Q: The target is a YafQ family toxin from a type II toxin-antitoxin system, and the binder is an antibody Fv.

Target: MTYTVHTTSKFERDIKRCKKRHLDINLLLETVEILKNTGSLPSQYHPHKLSGKYAGLWECHIQGDWLLIWSQDDTELILLFTDIGTHSDLF

Starting design: VH: QVQLVQSGAEVKKPGASVKVSCKGSGYTLTYNILHWVRQAPGQRLEWIGEIDTLRLEAKYNQKFKGRVTLTVDISASTAYMELSSLRSEDTAVYYCARDDYKIPMDIWGQGTLVTVSS VL: DVVMTQSPLSLPVTPGEPASISCRSSQSLVLLFSGSALNWYLQKPGQSPQLLIYGASNRFSGVPDRFSGSGSGTDFTLKISRVEAEDVGVYYCMQSYELPYTFGQGTKVEIK

The predicted pose of the binder on its target:
């Protein structure tokens, strides 16, 4: 099954910042492609749901300190990517 | 139907502050960026800043930093822009506008005229 | 800041004829997932701006198909295939590539 990928304008701006700080864009694209095609990630990405005020969002590790945050609707097959950054950028 | 409804026109003296409200209806402020933009008479649109309603984090045009504060009351679905130390050149129509995913500023409020005169 | 430059600034048109507005950015607006971060708005007399085109070429919901956008990178064009009287107003391009968001000078379209 294939998910529809959406991003926010903020997410796109955050990618540019992270690229300047040496995020490997190819690793980000690979992660998004796996999610798009399967709705899940291999365990080395450490995917997990966030709780509290971020309930309903997912998080994974794409490279070292770099975190990816998205929402996932498995009924409509939608992925919405909202955040990317290091732990200190996001928390 | 999604709407942004702003507070009414304001007349202020130089040095005062103004607080403009922007109330959302027909949607919740759940994962939106809400922007503030102004237009002085006969001038182009000018971006003031934005507030991330999930993180409650504001970012400002450097031109206005130190004078503008953006806040949101999630339970009331209302955002606020406060501009301090008003000058005559701050006379403008002030708009709020929201993002919808990758679609920036798809819905705009009706505008709030702020007049600063001595 | 990204500088947005529109041309022309004034565009008198005859109803039924085509119109074309150019917008140029001081740097590339290409995004990783979403095309180019270039958007077109129309501000009709006495009204708030309304979105016409987002992502350089995507027509917003409810916008007539006589409006089309094209371009990528730094050079963008808005076309109106046949201008109608209701199309009068000031057209703005706006970049959403980086903060602060910036607008072009505006192009005033009016019936001659």
């Amino acid at each position: 099954m294939t998910y529809t990928v959406h991003t926010t304008s903020k997410f796109e701006r955050d990618i540019k910042r992270c690229k300047k700080r040496h995020l490997d864009i190819n690793l980000l694209l690979e992660t998004v492609e796996i999610l798009k095609n399967t709705g899940s990630l291999p365990s080395q990405y450490h995917p997990h749901k966030l709780s509290g005020k971020y309930a309903g969002l997912w998080e994974c590790h794409i490279q070292g300190d770099w975190l990816l945050i998205w929402s996932q609707d498995d009924t409509e097959l939608i992925l919405l990517f909202t955040d990317i950054g290091t732990h200190s950028d996001l928390f | 139907q999604v709407q942004l409804v702003q507070s009414g026109a304001e007349v202020k003296k130089p040095g005062a502050s103004v607080k403009v409200s922007c109330k959302g209806s027909g949607y919740t402020l759940t994962y939106n960026i809400l922007h503030w933009v102004r237009q002085a008479p006969g001038q182009r649109l000018e971006w003031i800043g934005e507030i991330d309603t999930l993180r409650l984090e504001a970012k400002y045009n450097q031109k206005f930093k130190g004078r503008v504060t953006l806040t949101v009351d999630i339970s009331a679905s209302t955002a606020y822009m406060e501009l301090s130390s008003l000058r005559s050149e701050d006379t403008a129509v002030y708009y709020c506008a929201r993002d919808d995913y990758k679609i920036p500023m798809d819905i705009w409020g009706q505008g709030t005229l702020v007049t600063v005169s001595s | 800041d990204v500088v947005m430059t529109q041309s022309p600034l004034s565009l008198p048109v005859t109803p039924g004829e085509p119109a074309s507005i150019s917008c140029r950015s001081s740097q590339s607006l290409v995004l990783l997932f979403s095309g180019s971060a270039l958007n077109w708005y129309l501000q009709k007399p006495g009204q708030s701006p309304q979105l016409l085109i987002y992502g350089a070429s995507n027509r917003f919901s409810g916008v007539p198909d006589r409006f089309s956008g094209s371009g990528s990178g730094t050079d963008f064009t808005l076309k109106i295939s046949r201008v109608e009287a209701e199309d009068v107003g000031v057209y703005y391009c706006m970049q959403s590539y980086e903060l602060p968001y910036t607008f072009g000078q505006g192009t005033k379209v009016e019936i001659k």

Where do they meet?

A: The site includes a helix bearing K10, E12, R13 and K16, a hydrophobic patch around I15, I25 and L29, and nearby strands and loops. Binder residues are marked VH or VL, target residues have no prefix, and numbering is sequential along each chain. All structures and effects on binding are a prediction model's presumably sensible estimates, not measurements.

Q: What does VH Y101→S + VL S96→E + VL Y101→W do?

A: VH Y101 rests on L80 and shares a backbone hydrogen bond with S9. VL S96 grazes R13, and VL Y101 hydrogen-bonds to it. Predicted affinity decreases sharply. The variant cannot be placed reliably, so its contacts offer no explanation.

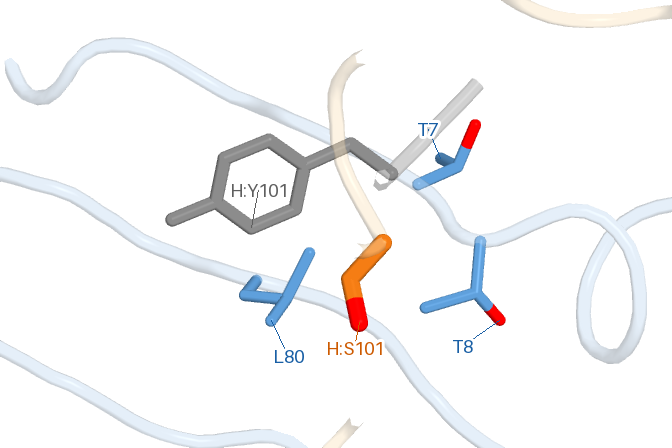
VH Y101→S near T7, T8 and L80, with the old side chain gray, the new one orange and target residues blue. Each close-up shows one of several predicted models, with close polar atoms joined by dashes; the text counts only contacts that most of the models share.

Q: And VH R55→K + VH K102→S + VH P104→K?

A: VH R55 forms a salt bridge with D83, touches Y54 and lies near the like-charged K10. VH K102 pairs backbones with T7, and VH P104 brushes S9. By the model, this variant is far less likely to bind. Its pose is uncertain, and no mutation can be singled out.

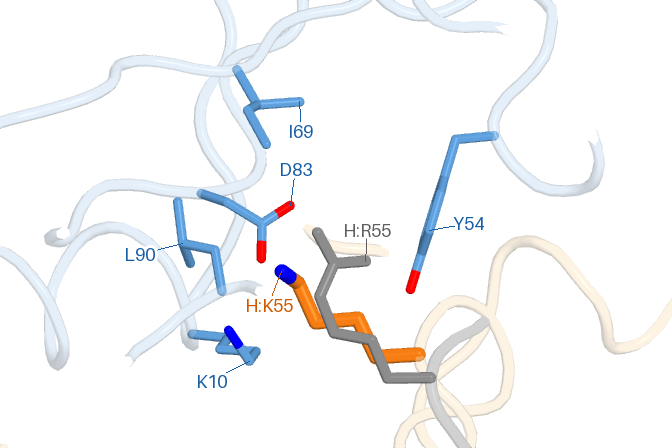
VH R55→K, overlaid on the earlier pose, near K10, Y54 and D83.

Q: What about VH Y101→F + VL S34→T?

A: VH Y101 contacts S9 and L80, while VL S34 hydrogen-bonds to T7 and E12. Predicted affinity decreases. VH F101 keeps the tyrosine's contacts, but VL T34 loses the bond to T7, which may outweigh contacts gained elsewhere.

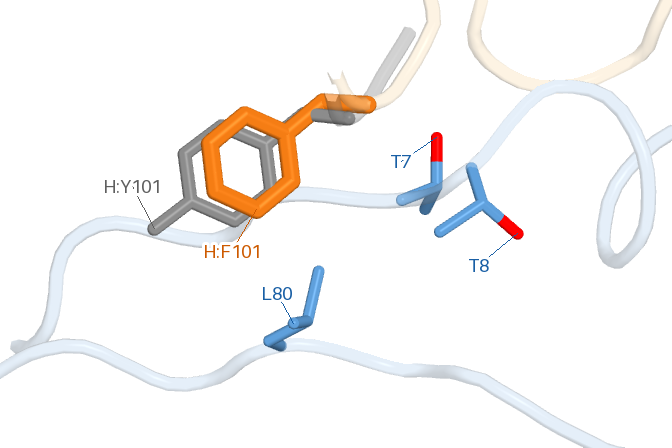
VH Y101→F beside T7, T8 and L80.

Q: How does VL L31→N + VL L99→F + VL Y101→N fare?

A: VL L31 lies against E12, and the other two contact R13. Predicted affinity increases, making this the best design so far. VL N31 still touches E12 and adds a hydrogen bond to K16, while VL F99 and VL N101 keep the R13 contacts. An amide plausibly suits these charged neighbors better than leucine, though its effect is not isolated.

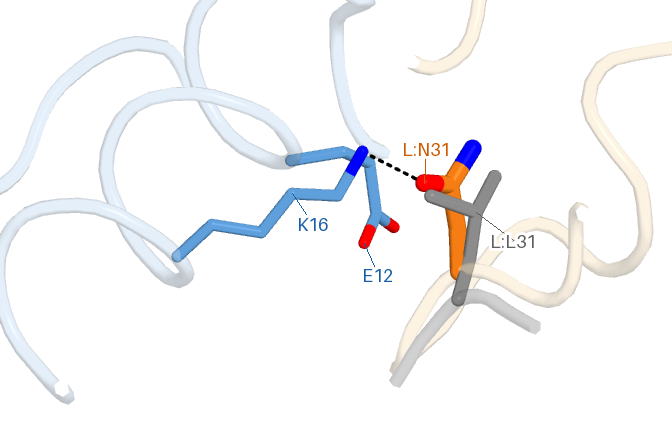
VL L31→N beside E12 and K16.

Q: From there, what about VH K102→L + VL N101→Y?

A: VH K102 now only skims T7, T8, S9 and L80, and VL N101 hydrogen-bonds to R13. The variant is more likely to bind, by the model, and both mutations carry forward. VH L102 settles against H6, and the restored tyrosine also bonds to R13. Better packing at either position could be responsible.

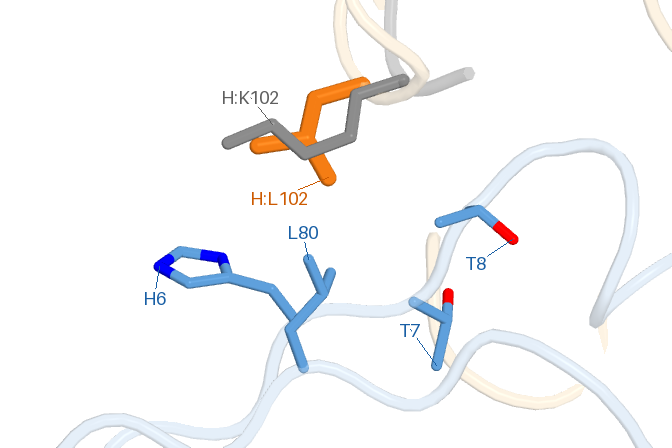
VH K102→L near H6, T7, T8 and L80.

Q: What happens with VH Y101→V + VL N31→Q?

A: Here VH Y101 touches T8, and VL N31 touches E12. Predicted affinity decreases. VH V101 contacts L80 instead, and VL Q31 stays against E12. These contacts do not clearly explain the loss.

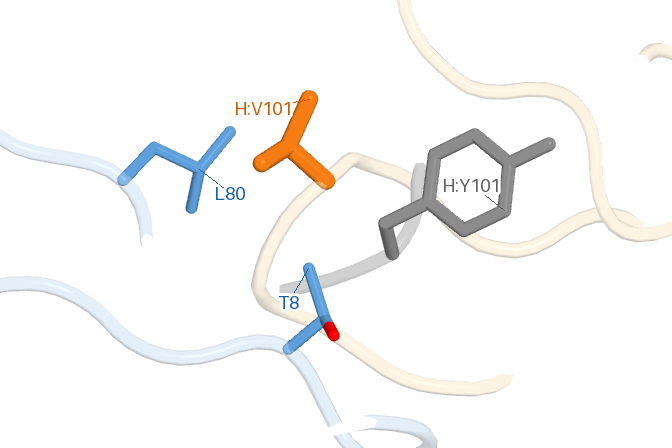
VH Y101→V near T8 and L80.

Q: And VL F99→M + VL Y101→R?

A: VL F99 leans on R13, and VL Y101 hydrogen-bonds to it. There is a large decrease in predicted affinity. VL M99 hardly reaches R13, and VL R101 puts a positive charge beside it, so repulsion probably compounds the lost contacts.

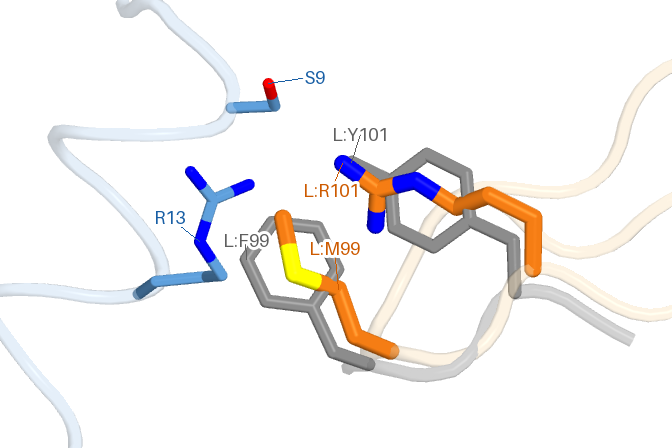
VL F99→M + VL Y101→R near S9 and R13.

Q: What comes of VH R55→D + VL L32→I?

A: VH R55 pairs with D83 and touches K10 and K53. VL L32 nestles among I15, I25 and L29, its backbone bonded to E12. The model rates binding far less likely and finds no dependable pose. Aspartate could repel D83, and isoleucine's branching may fit the hydrophobic patch poorly.

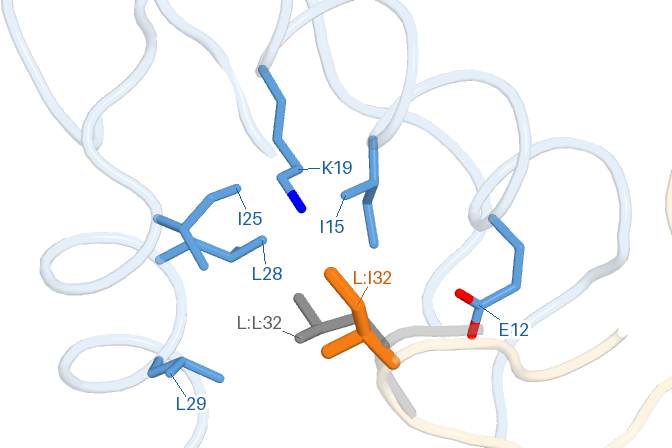
VL L32→I near E12, I15, I25 and L29.

Q: What about VL L32→I + VL S34→G?

A: VL L32 occupies that patch, and VL S34 bonds to E12 through backbone and side chain. Predicted affinity decreases steeply, with no reliable pose. Glycine removes a hydroxyl and may loosen the loop. The isoleucine is suspect again, but never appears alone.

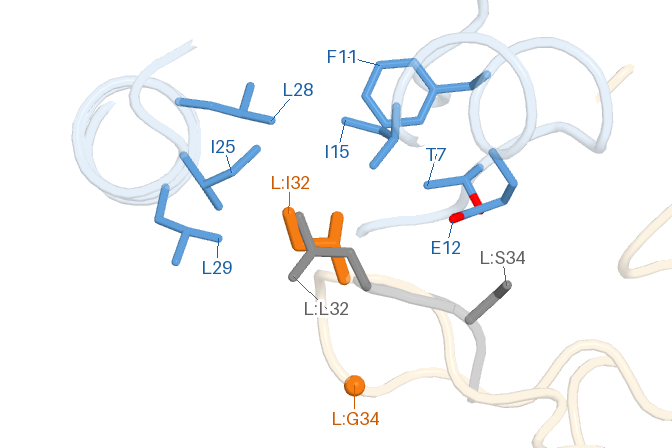
VL L32→I + VL S34→G near T7, E12, I15 and L29.

Q: How about VL N31→L + VL F99→L?

A: These residues touch E12 and R13, respectively. With the starting leucines back, predicted affinity decreases. Both contacts persist, so the cause is unclear, though leucine may be less comfortable than asparagine beside the charged E12.

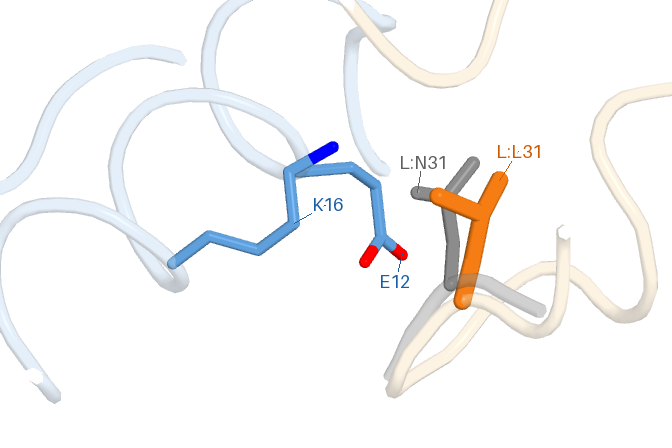
VL N31→L beside E12 and K16.

Q: And VH Y101→E + VL F99→L?

A: VH Y101 rests on T8, and VL F99 on R13. Predicted affinity increases, and this becomes the best design so far. VH E101 touches L80, VL L99 keeps R13, and VH I33 and VH L54 gain contacts with K10 and K53, respectively. Those adjustments may help. Reaching L80 seems insufficient, since valine does that too, and the glutamate shows no salt bridge.

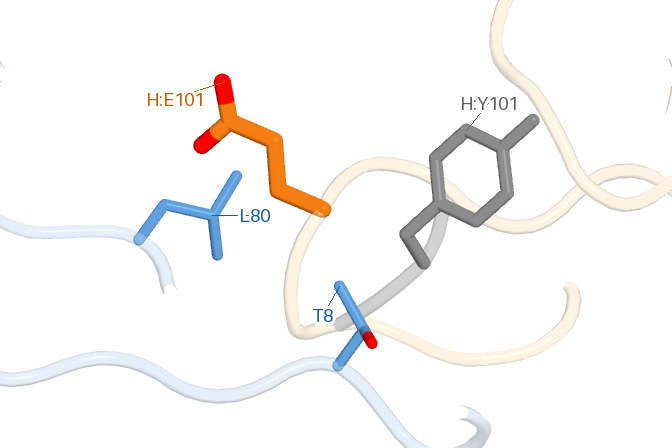
VH Y101→E near T8 and L80.

Q: What does VH L54→D + VL S96→R + VL Y101→G do?

A: VH L54 lies against K53 and Y54, VL S96 grazes S9, and VL Y101 holds R13. By the model, binding is much less likely. VH D54 retains only a backbone bond to K53, VL G101 loses R13, and VL R96 brings like charge near it. Lost packing and repulsion may both contribute.

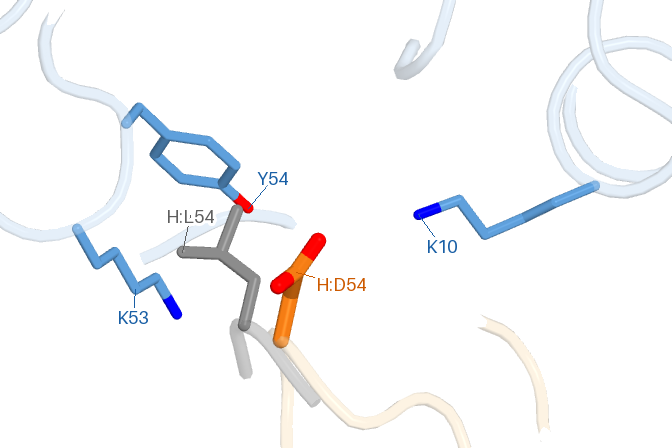
VH L54→D near K10, K53 and Y54.

Q: What about VL N31→G + VL A37→G?

A: VL N31 touches E12 and hydrogen-bonds to K16, while VL A37 has no consistent target contact. Predicted affinity decreases. VL G31 loses the K16 bond and scarcely meets E12, and VL F33 stops packing against E12. The glycines may also make the loop too flexible.

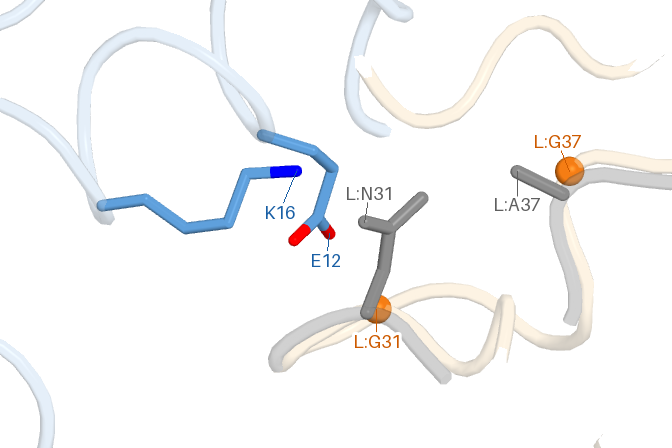
VL N31→G + VL A37→G with E12 and K16.

Q: How does VL N31→E + VL Y101→D fare?

A: VL N31 contacts E12 and K16, and VL Y101 both packs against and bonds to R13. Predicted affinity decreases greatly. VL E31 gains a salt bridge to K16 but sits near the negative E12, and VL D101 has no steady hold on R13. Those costs probably outweigh the bridge.

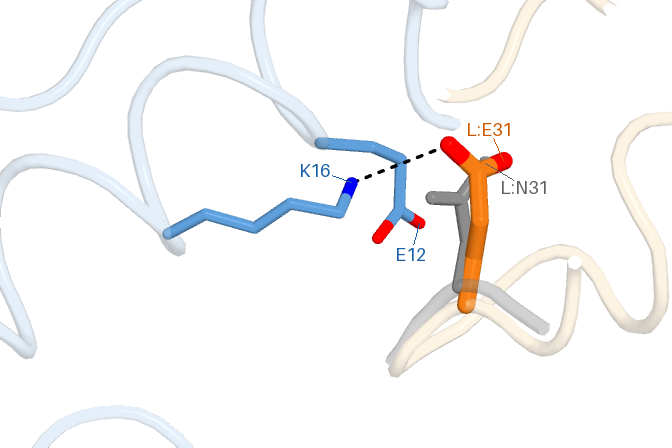
VL N31→E beside E12 and K16.

Q: And VH R55→M + VL Y97→D?

A: VH R55 pairs with D83 and bonds to the backbone of L90, while VL Y97 lies along K16. This variant is far less likely to bind, by the model. VH M55 trades both polar links for contact with Y54, and a new salt bridge from VL D97 to K16 apparently cannot compensate.

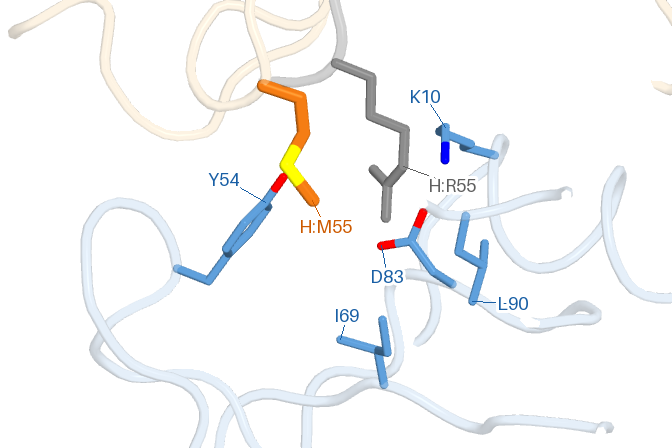
VH R55→M near Y54, D83 and L90.

Q: What happens with VH L102→R + VL Y97→V?

A: VH L102 touches H6, and VL Y97 touches K16. Predicted affinity is essentially unchanged, so the best design so far stays. VH R102 keeps the H6 packing and adds a hydrogen bond, while VL V97 only brushes R13 and K16. A gain and a loss may cancel.

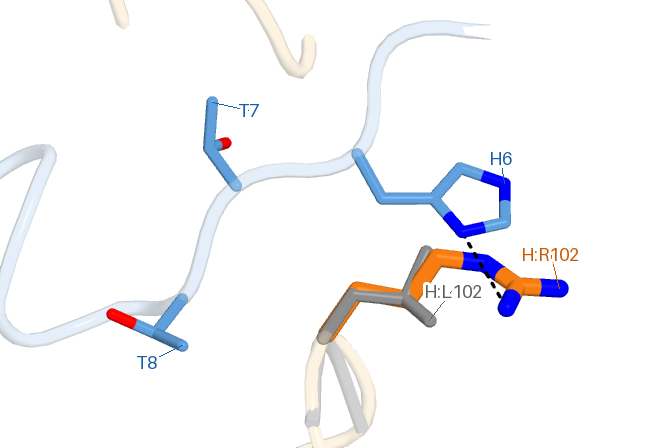
VH L102→R near H6, T7 and T8.

Q: Which design ranks highest overall?

A: It is the one with VH Y101→E + VH K102→L + VL L31→N relative to the start. Its predicted affinity is far higher, and its interface is modelled with confidence.

Final design: VH: QVQLVQSGAEVKKPGASVKVSCKGSGYTLTYNILHWVRQAPGQRLEWIGEIDTLRLEAKYNQKFKGRVTLTVDISASTAYMELSSLRSEDTAVYYCARDDELIPMDIWGQGTLVTVSS VL: DVVMTQSPLSLPVTPGEPASISCRSSQSLVNLFSGSALNWYLQKPGQSPQLLIYGASNRFSGVPDRFSGSGSGTDFTLKISRVEAEDVGVYYCMQSYELPYTFGQGTKVEIK

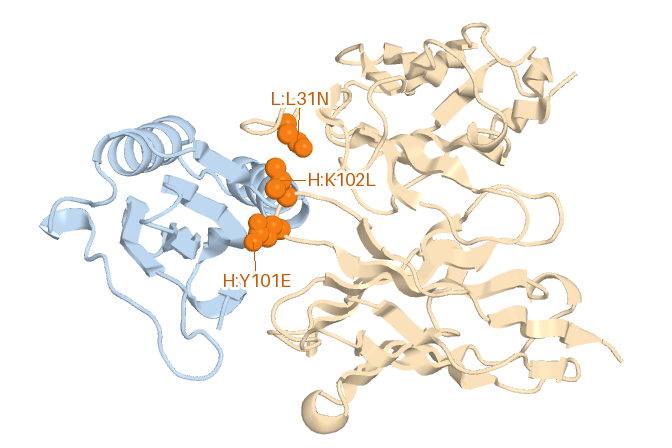
The final complex, with the target pale blue, the binder pale orange and side chains that differ from the start as orange spheres.

Q: What does this target want from a binder?

A: The predictions favor hydrophobic VL L32 and VL F33 against the patch around I15 and L29, flanked by small polar groups: VL S34 for E12 and VL N31 for K16. Around R13, they favor a salt bridge from VH E50, packing from VL L99 and a neutral hydrogen-bonding partner such as VL Y101. Elsewhere they favor VH R55 reaching D83, VH L54 against K53 and Y54, and a side chain at VH 102 that packs against H6. Glutamate fits at VH 101, for unclear reasons.

Because the mutations come in groups, individual effects remain inferences. Still, the predictions argue against adding positive charge near R13, replacing VH R55, or putting glycine or beta-branched residues into the VL loop at E12. A new salt bridge to K16 does not appear to repay the loss of existing contacts.